# Designing a nanobody against red algal lumazine synthase

The target is 6,7-dimethyl-8-ribityllumazine synthase from Rhodophyta, an enzyme of riboflavin biosynthesis.

Target sequence: MGLTFPDRKVDEKLRIGVIYTRWNAEFVGPMFKDVKDTLSDNGLKEDDIVLMQVPGAYELPIAARLMCASQKVDAVVCLGVLIKGETDHYEYIASAVTNGLMDLQLTLSTPIVFGVLTCRDEEQAKARSLGDKSHAGDWALTAIEMAQLRKSQMGGVSAGKKSVGFF

Starting nanobody: EVQLVESGGGLVQPGGSLRLSCAASGRTFSLANMGWFRQAPGQEREFVALIYLAIGVTDYSDSAKGRFTISRDNAKNTVYLQMNSLKPEDTGVYFCAATESGSFGFNYWGQGTQVTVSS

The site on the target includes a helix face running from A25 to K36, an acidic stretch from E46 to D48, a strand from I49 to Q53, and nearby R15, Y20, R22 and Q71. Numbering is sequential along each chain and follows no antibody scheme. All structures and binding outcomes here are computed, and none is measured. Every substitution is made in the nanobody, on the running best.

## 1. What happens with L to I at position 50 and F to L at position 104?

Prediction: The pair is tolerated, with no clear gain, and is not kept. Framework-adjacent position 50 has no steady target contact either way. In CDR3, F104 packs against target V50, M52, M67 and Q71, whereas leucine meets R15, I49 and V50 in a shifted pose, apparently trading one patch for another.

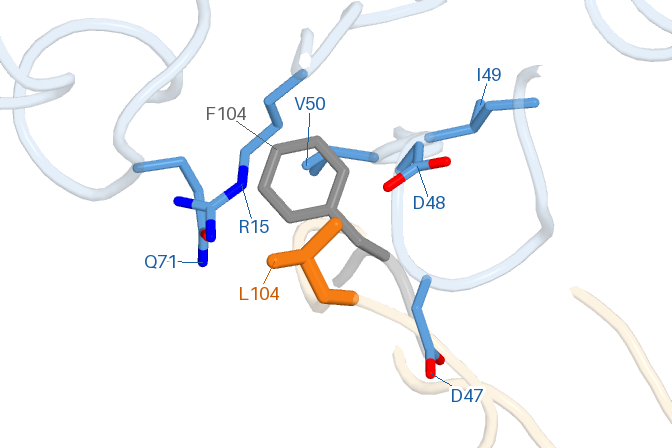
F to L at position 104 near target R15, I49 and V50, with the old binder overlaid on the new pose, the old side chain gray, the new orange and target residues blue. Throughout, dashed lines are the polar contacts of just the one model drawn; the discussion ignores those that don't recur across predictions.

## 2. How do I to L at position 55 and S to D at position 101 fare?

Prediction: Binding improves in the model, and this becomes the running best. In CDR2, leucine keeps isoleucine's contacts with target Y20, A25, G29 and F32 and adds V28. In CDR3, aspartate turns serine's hydrogen bond with target R22 into a salt bridge and still bonds to Q53. Either change could contribute.

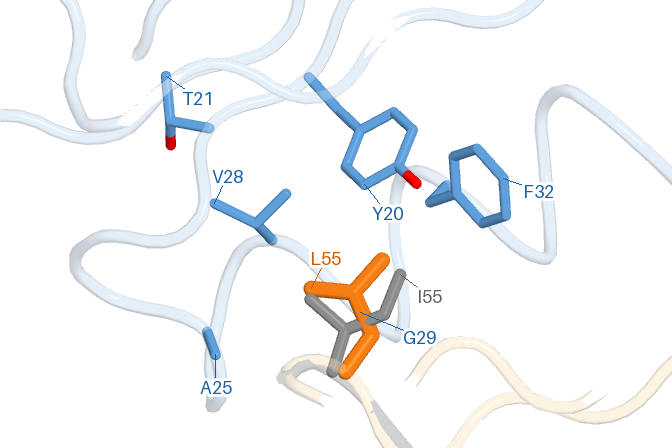
I to L at position 55 among target Y20, A25, V28, G29 and F32.

## 3. What follows from V to I at position 57 and D to H at position 101?

Prediction: Predicted binding is much weaker. The binder's residue 57 leaves target G29 and F32 for K33. Histidine hydrogen-bonds to target R22 and Q53 but lacks the negative charge for a salt bridge. Both losses may matter.

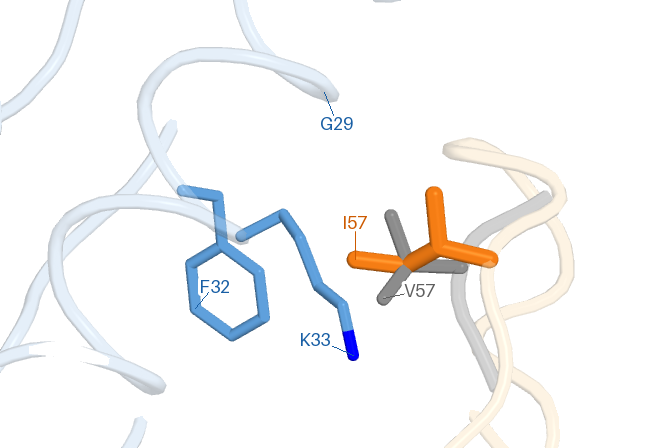
V to I at position 57 beside target G29, F32 and K33.

## 4. What about Y to E at position 52, L to I at position 55 and F to M at position 104?

Prediction: The modelled interface deteriorates sharply, leaving no reliable pose. The binder's Y52 ordinarily packs against target F32 and L51 and hydrogen-bonds to K36. Isoleucine already served at 55 in the starting design, so losing the rings at 52 and 104 is the likelier cause.

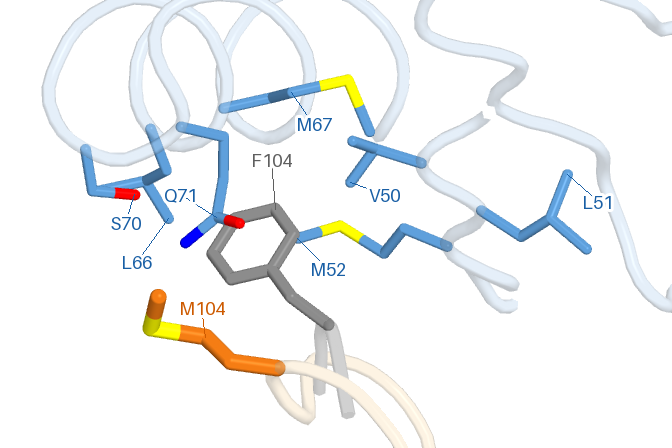
F to M at position 104, overlaid on the earlier pose near target V50, M52, M67 and Q71.

## 5. What do A to I at position 32 and A to V at position 54 do?

Prediction: Predicted binding is about the same, and neither is kept. In CDR1, isoleucine extends alanine's contact with target Q53 to L51 and M52, while binder residue 54 stays against R22. The pose shifts: CDR3 gains backbone hydrogen bonds, but salt bridges to target R22 and K36 disappear, perhaps cancelling the gain.

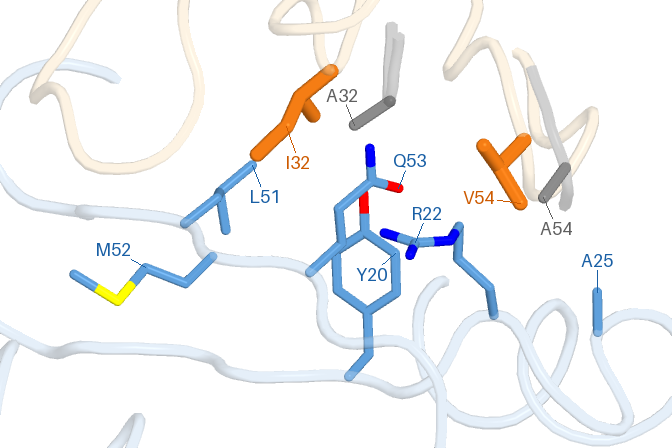
A to I at position 32 and A to V at position 54 near target R22, L51, M52 and Q53.

## 6. What happens with L to E at position 55 and F to E at position 104?

Prediction: The pair is predicted to be severely damaging, with no dependable placement of the binder. The original side chains cover largely nonpolar surfaces, around target F32 and V50 respectively, where burying a charge would probably be costly.

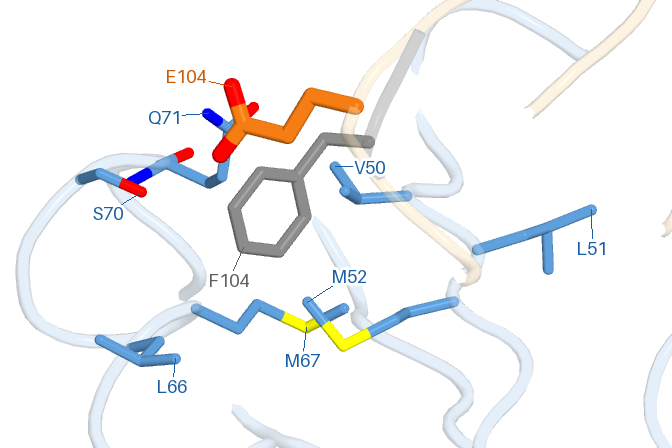
F to E at position 104, overlaid on the earlier pose near target V50, M52 and M67.

## 7. How do A to V at position 54 and D to S at position 101 fare?

Prediction: Predicted binding is weaker. Valine touches target R22 as alanine does. Serine hydrogen-bonds to R22 and Q53 but gives up the salt bridge, the likelier cause since the valine is tolerated in candidate 5.

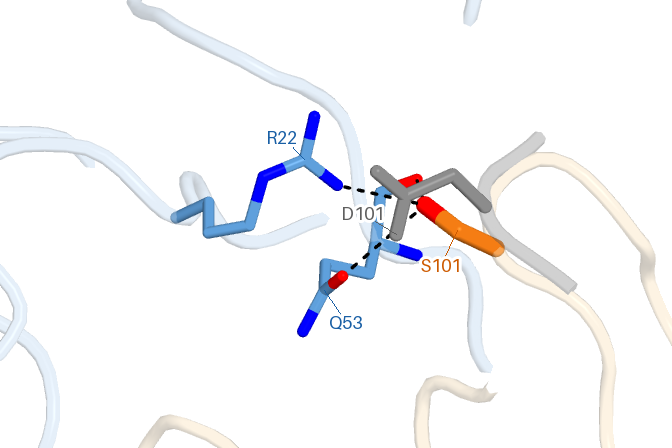
D to S at position 101 beside target R22 and Q53.

## 8. What follows from Y to D at position 52 and G to Y at position 102?

Prediction: These are predicted to impair binding greatly, and no credible pose emerges. Aspartate cannot reproduce tyrosine's packing against target F32 and L51. A bulky residue at 102 may also disturb glycine's backbone hydrogen bond with target Q53.

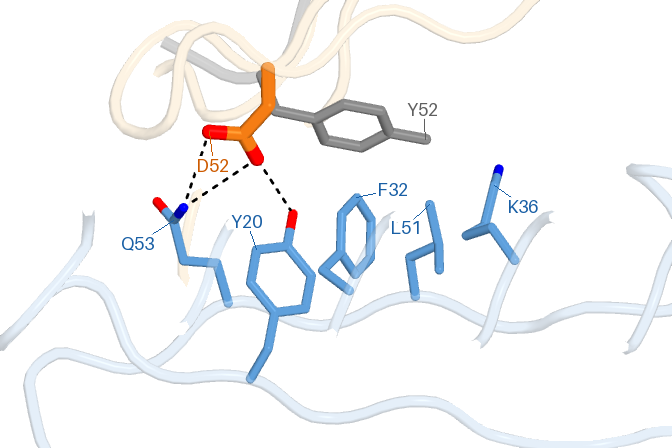
Y to D at position 52 near target F32, K36 and L51.

## 9. What about A to V at position 32 and T to R at position 99?

Prediction: The modelled interface improves, giving a new running best. Valine contacts target L51 in place of Q53. Threonine has no steady contact, but arginine forms a salt bridge with target E46, hydrogen-bonds to the backbone of E46 and I49, and packs against L51. These additions plausibly outweigh its proximity to the positive K36, though neither substitution is tested alone.

The pose also shifts. Binder D59 switches from target K36 to K33, and binder D101 loses its R22 salt bridge while bonding to the Q53 backbone.

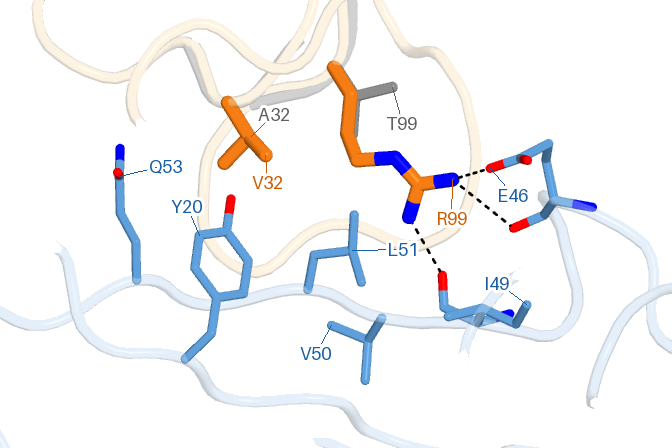
T to R at position 99 and A to V at position 32 near target E46, I49 and L51, with the old binder overlaid on the new pose.

## 10. What do A to V at position 54 and F to M at position 106 do?

Prediction: Both are predicted to be tolerated, without a gain, so the running best stands. Valine keeps the contact with target R22. Methionine gives up phenylalanine's packing against target E46 and only grazes D47, while binder L50 now meets E46, possibly compensating.

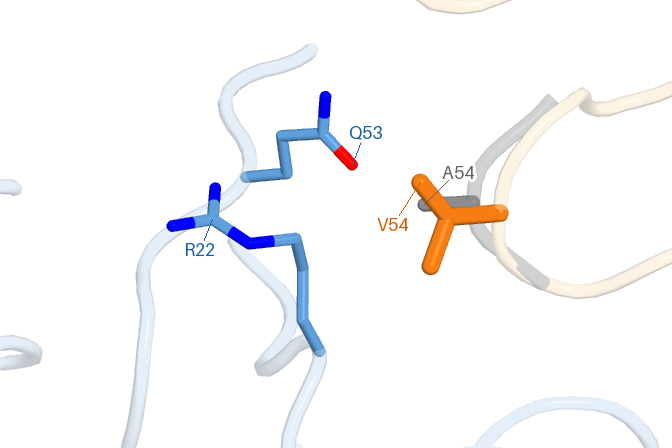
A to V at position 54 beside target R22 and Q53.

## 11. What happens with D to Y at position 59 and F to Y at position 104?

Prediction: Predicted binding is far weaker, and the pose is uncertain. Tyrosine at 59 cannot keep the salt bridge to target K33. Binder F104 now sits among target R15, D47 to V50 and Q71, where an added hydroxyl may fit poorly.

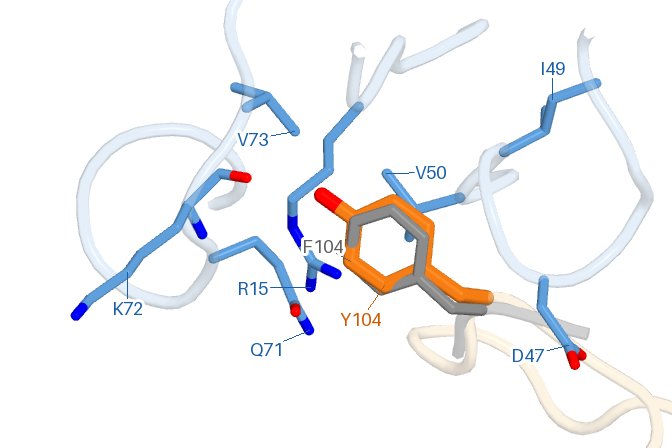
F to Y at position 104, overlaid on the earlier pose near target R15, D47, V50 and Q71.

## 12. How do S to P at position 103 and F to Y at position 104 fare?

Prediction: The modelled interface deteriorates badly, with no trustworthy pose. Serine only brushes target I49 to L51, but proline restricts the backbone and removes its hydrogen-bond donor. Tyrosine at 104, shared with candidate 11, is also suspect.

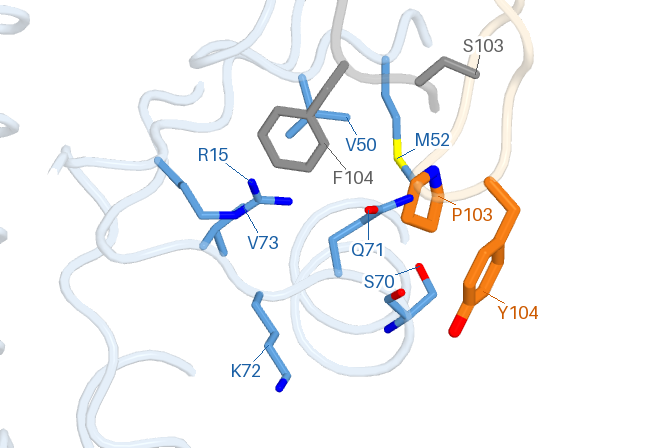
S to P at position 103 and F to Y at position 104, overlaid on the earlier pose near target R15, V50 and Q71.

## 13. What follows from D to A at position 101 and S to G at position 103?

Prediction: The pair is predicted to impair binding. Alanine loses aspartate's hydrogen bond to the target Q53 backbone and merely skims L51 and M52. Glycine, like serine, makes only light contact, but may leave the loop too flexible.

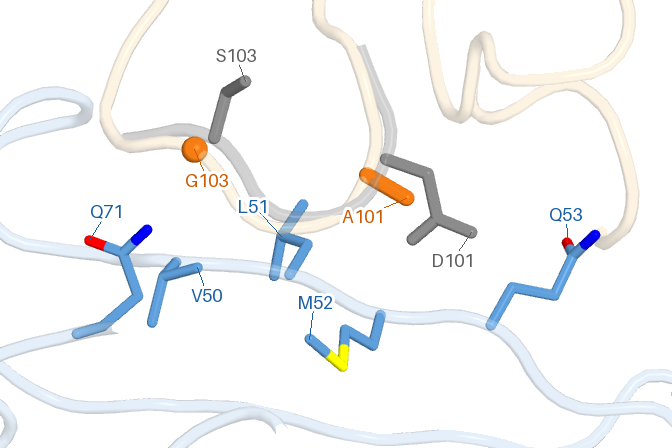
D to A at position 101 and S to G at position 103 along target V50 to Q53.

## 14. What about L to F at position 55, G to N at position 102 and F to W at position 104?

Prediction: Predicted binding is weaker. Phenylalanine keeps leucine's partners, asparagine retains glycine's backbone bonds and adds a hydrogen bond to target S70, and tryptophan gains one to target Q71. Elsewhere, packing against target R22 and the K33 salt bridge are lost. The extra bulk may unsettle the fit, but the contacts identify no single cause.

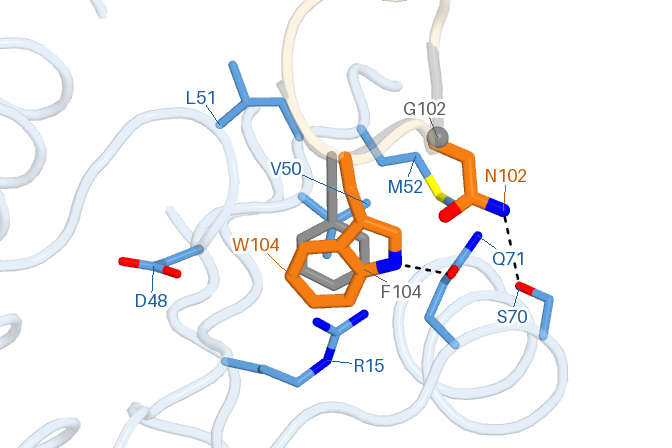
G to N at position 102 and F to W at position 104 near target R15, V50, S70 and Q71.

## 15. What do L to S at position 55 and G to S at position 105 do?

Prediction: They are predicted to be highly damaging, and the binder finds no convincing pose. Serine is probably too small and polar to replace leucine against the target helix. At 105, a side chain could disrupt glycine's backbone hydrogen bond with target E46.

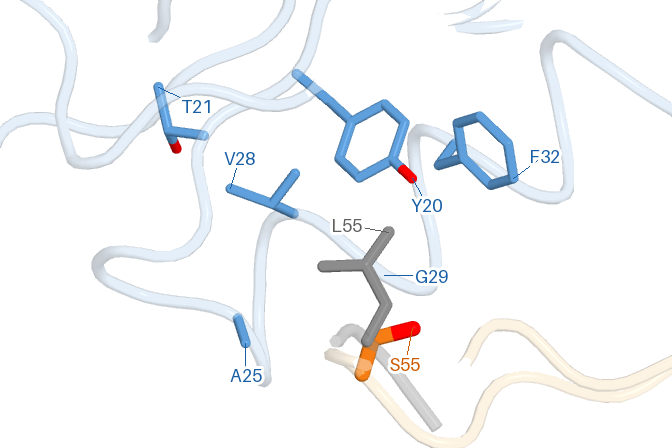
L to S at position 55, overlaid on the earlier pose near target Y20, A25 and F32.

## 16. What happens with Y to H at position 52 and G to N at position 102?

Prediction: Modelled binding is much weaker, with no reliable pose. Asparagine at 102 still allows a pose in candidate 14, so suspicion falls on histidine. It may be too short and polar to cover target F32 and L51 while reaching K36.

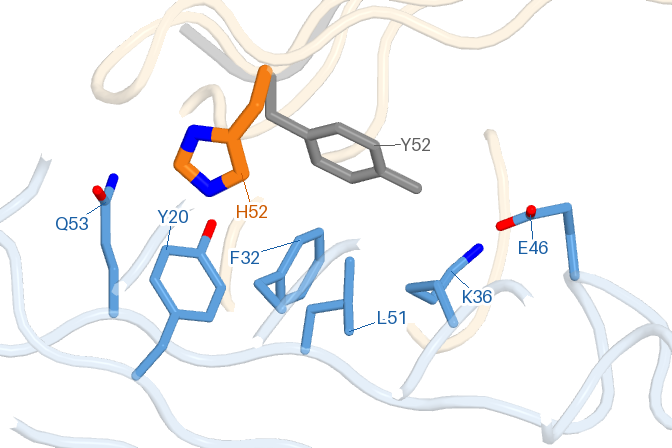
Y to H at position 52, overlaid on the earlier pose near target F32, K36 and L51.

## 17. How do V to L at position 32, A to V at position 54 and E to R at position 100 fare?

Prediction: The set is predicted to be advantageous and becomes the running best. Leucine keeps target L51, valine keeps target R22, and both add Q53. Binder S103 gains a backbone hydrogen bond with target L51, though binder L55 loses V28. Position 100 has no steady contact before or after, so contacts cannot explain any effect of its charge reversal.

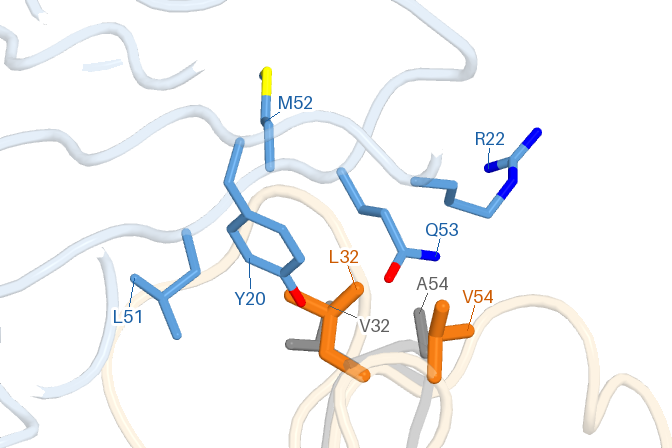
V to L at position 32 and A to V at position 54 near target R22, L51 and Q53.

## 18. What follows from L to Q at position 55 and F to L at position 104?

Prediction: The modelled interface deteriorates greatly. Glutamine loses leucine's hold on the target helix, and leucine at 104 retains only target R15 and D47. Binder L32 also loses its contacts. Leucine at 104 is tolerated in candidate 1, which points toward glutamine, although the binder has changed since then.

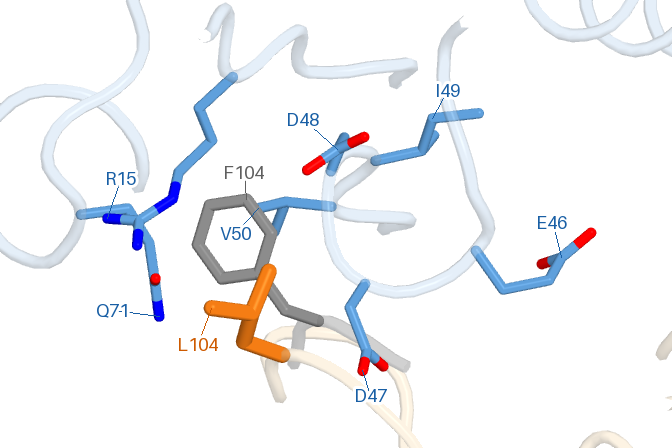
F to L at position 104 near target R15, D47, V50 and Q71.

## What does this target want from a binder?

Candidate 17 is the overall best, with a confidently modelled interface and predicted binding far stronger than at the start. It carries L32, V54, L55, R99, R100 and D101.

Final nanobody: EVQLVESGGGLVQPGGSLRLSCAASGRTFSLLNMGWFRQAPGQEREFVALIYLVLGVTDYSDSAKGRFTISRDNAKNTVYLQMNSLKPEDTGVYFCAARRDGSFGFNYWGQGTQVTVSS

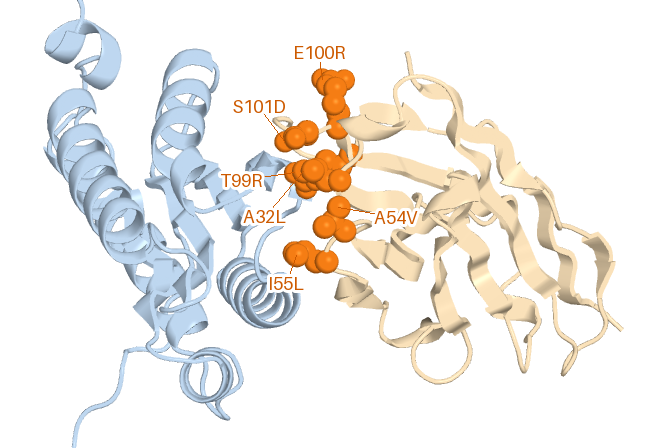
The final complex, with the target pale blue, the binder pale orange and side chains that differ from the start as orange spheres.

The predictions favor nonpolar cover for the target's helix face and Y20, supplied by binder L55 and V57, with binder Y52 spanning target F32, L51 and K36. Aliphatic side chains at binder positions 32 and 54 suit the surface around target L51, Q53 and R22.

They also favor a CDR3 whose backbone bonds to target L51 and E46 through G102, S103 and G105, with phenylalanine at 104 packed beside target V50. Around this, binder R99 pairs with target E46, binder D59 with target K33, and binder D101 with the target Q53 backbone.

The models argue against polar residues at binder position 55, replacing Y52 or D101, and charge or tyrosine at 104. Because the substitutions come in groups, these preferences for individual positions remain inferences.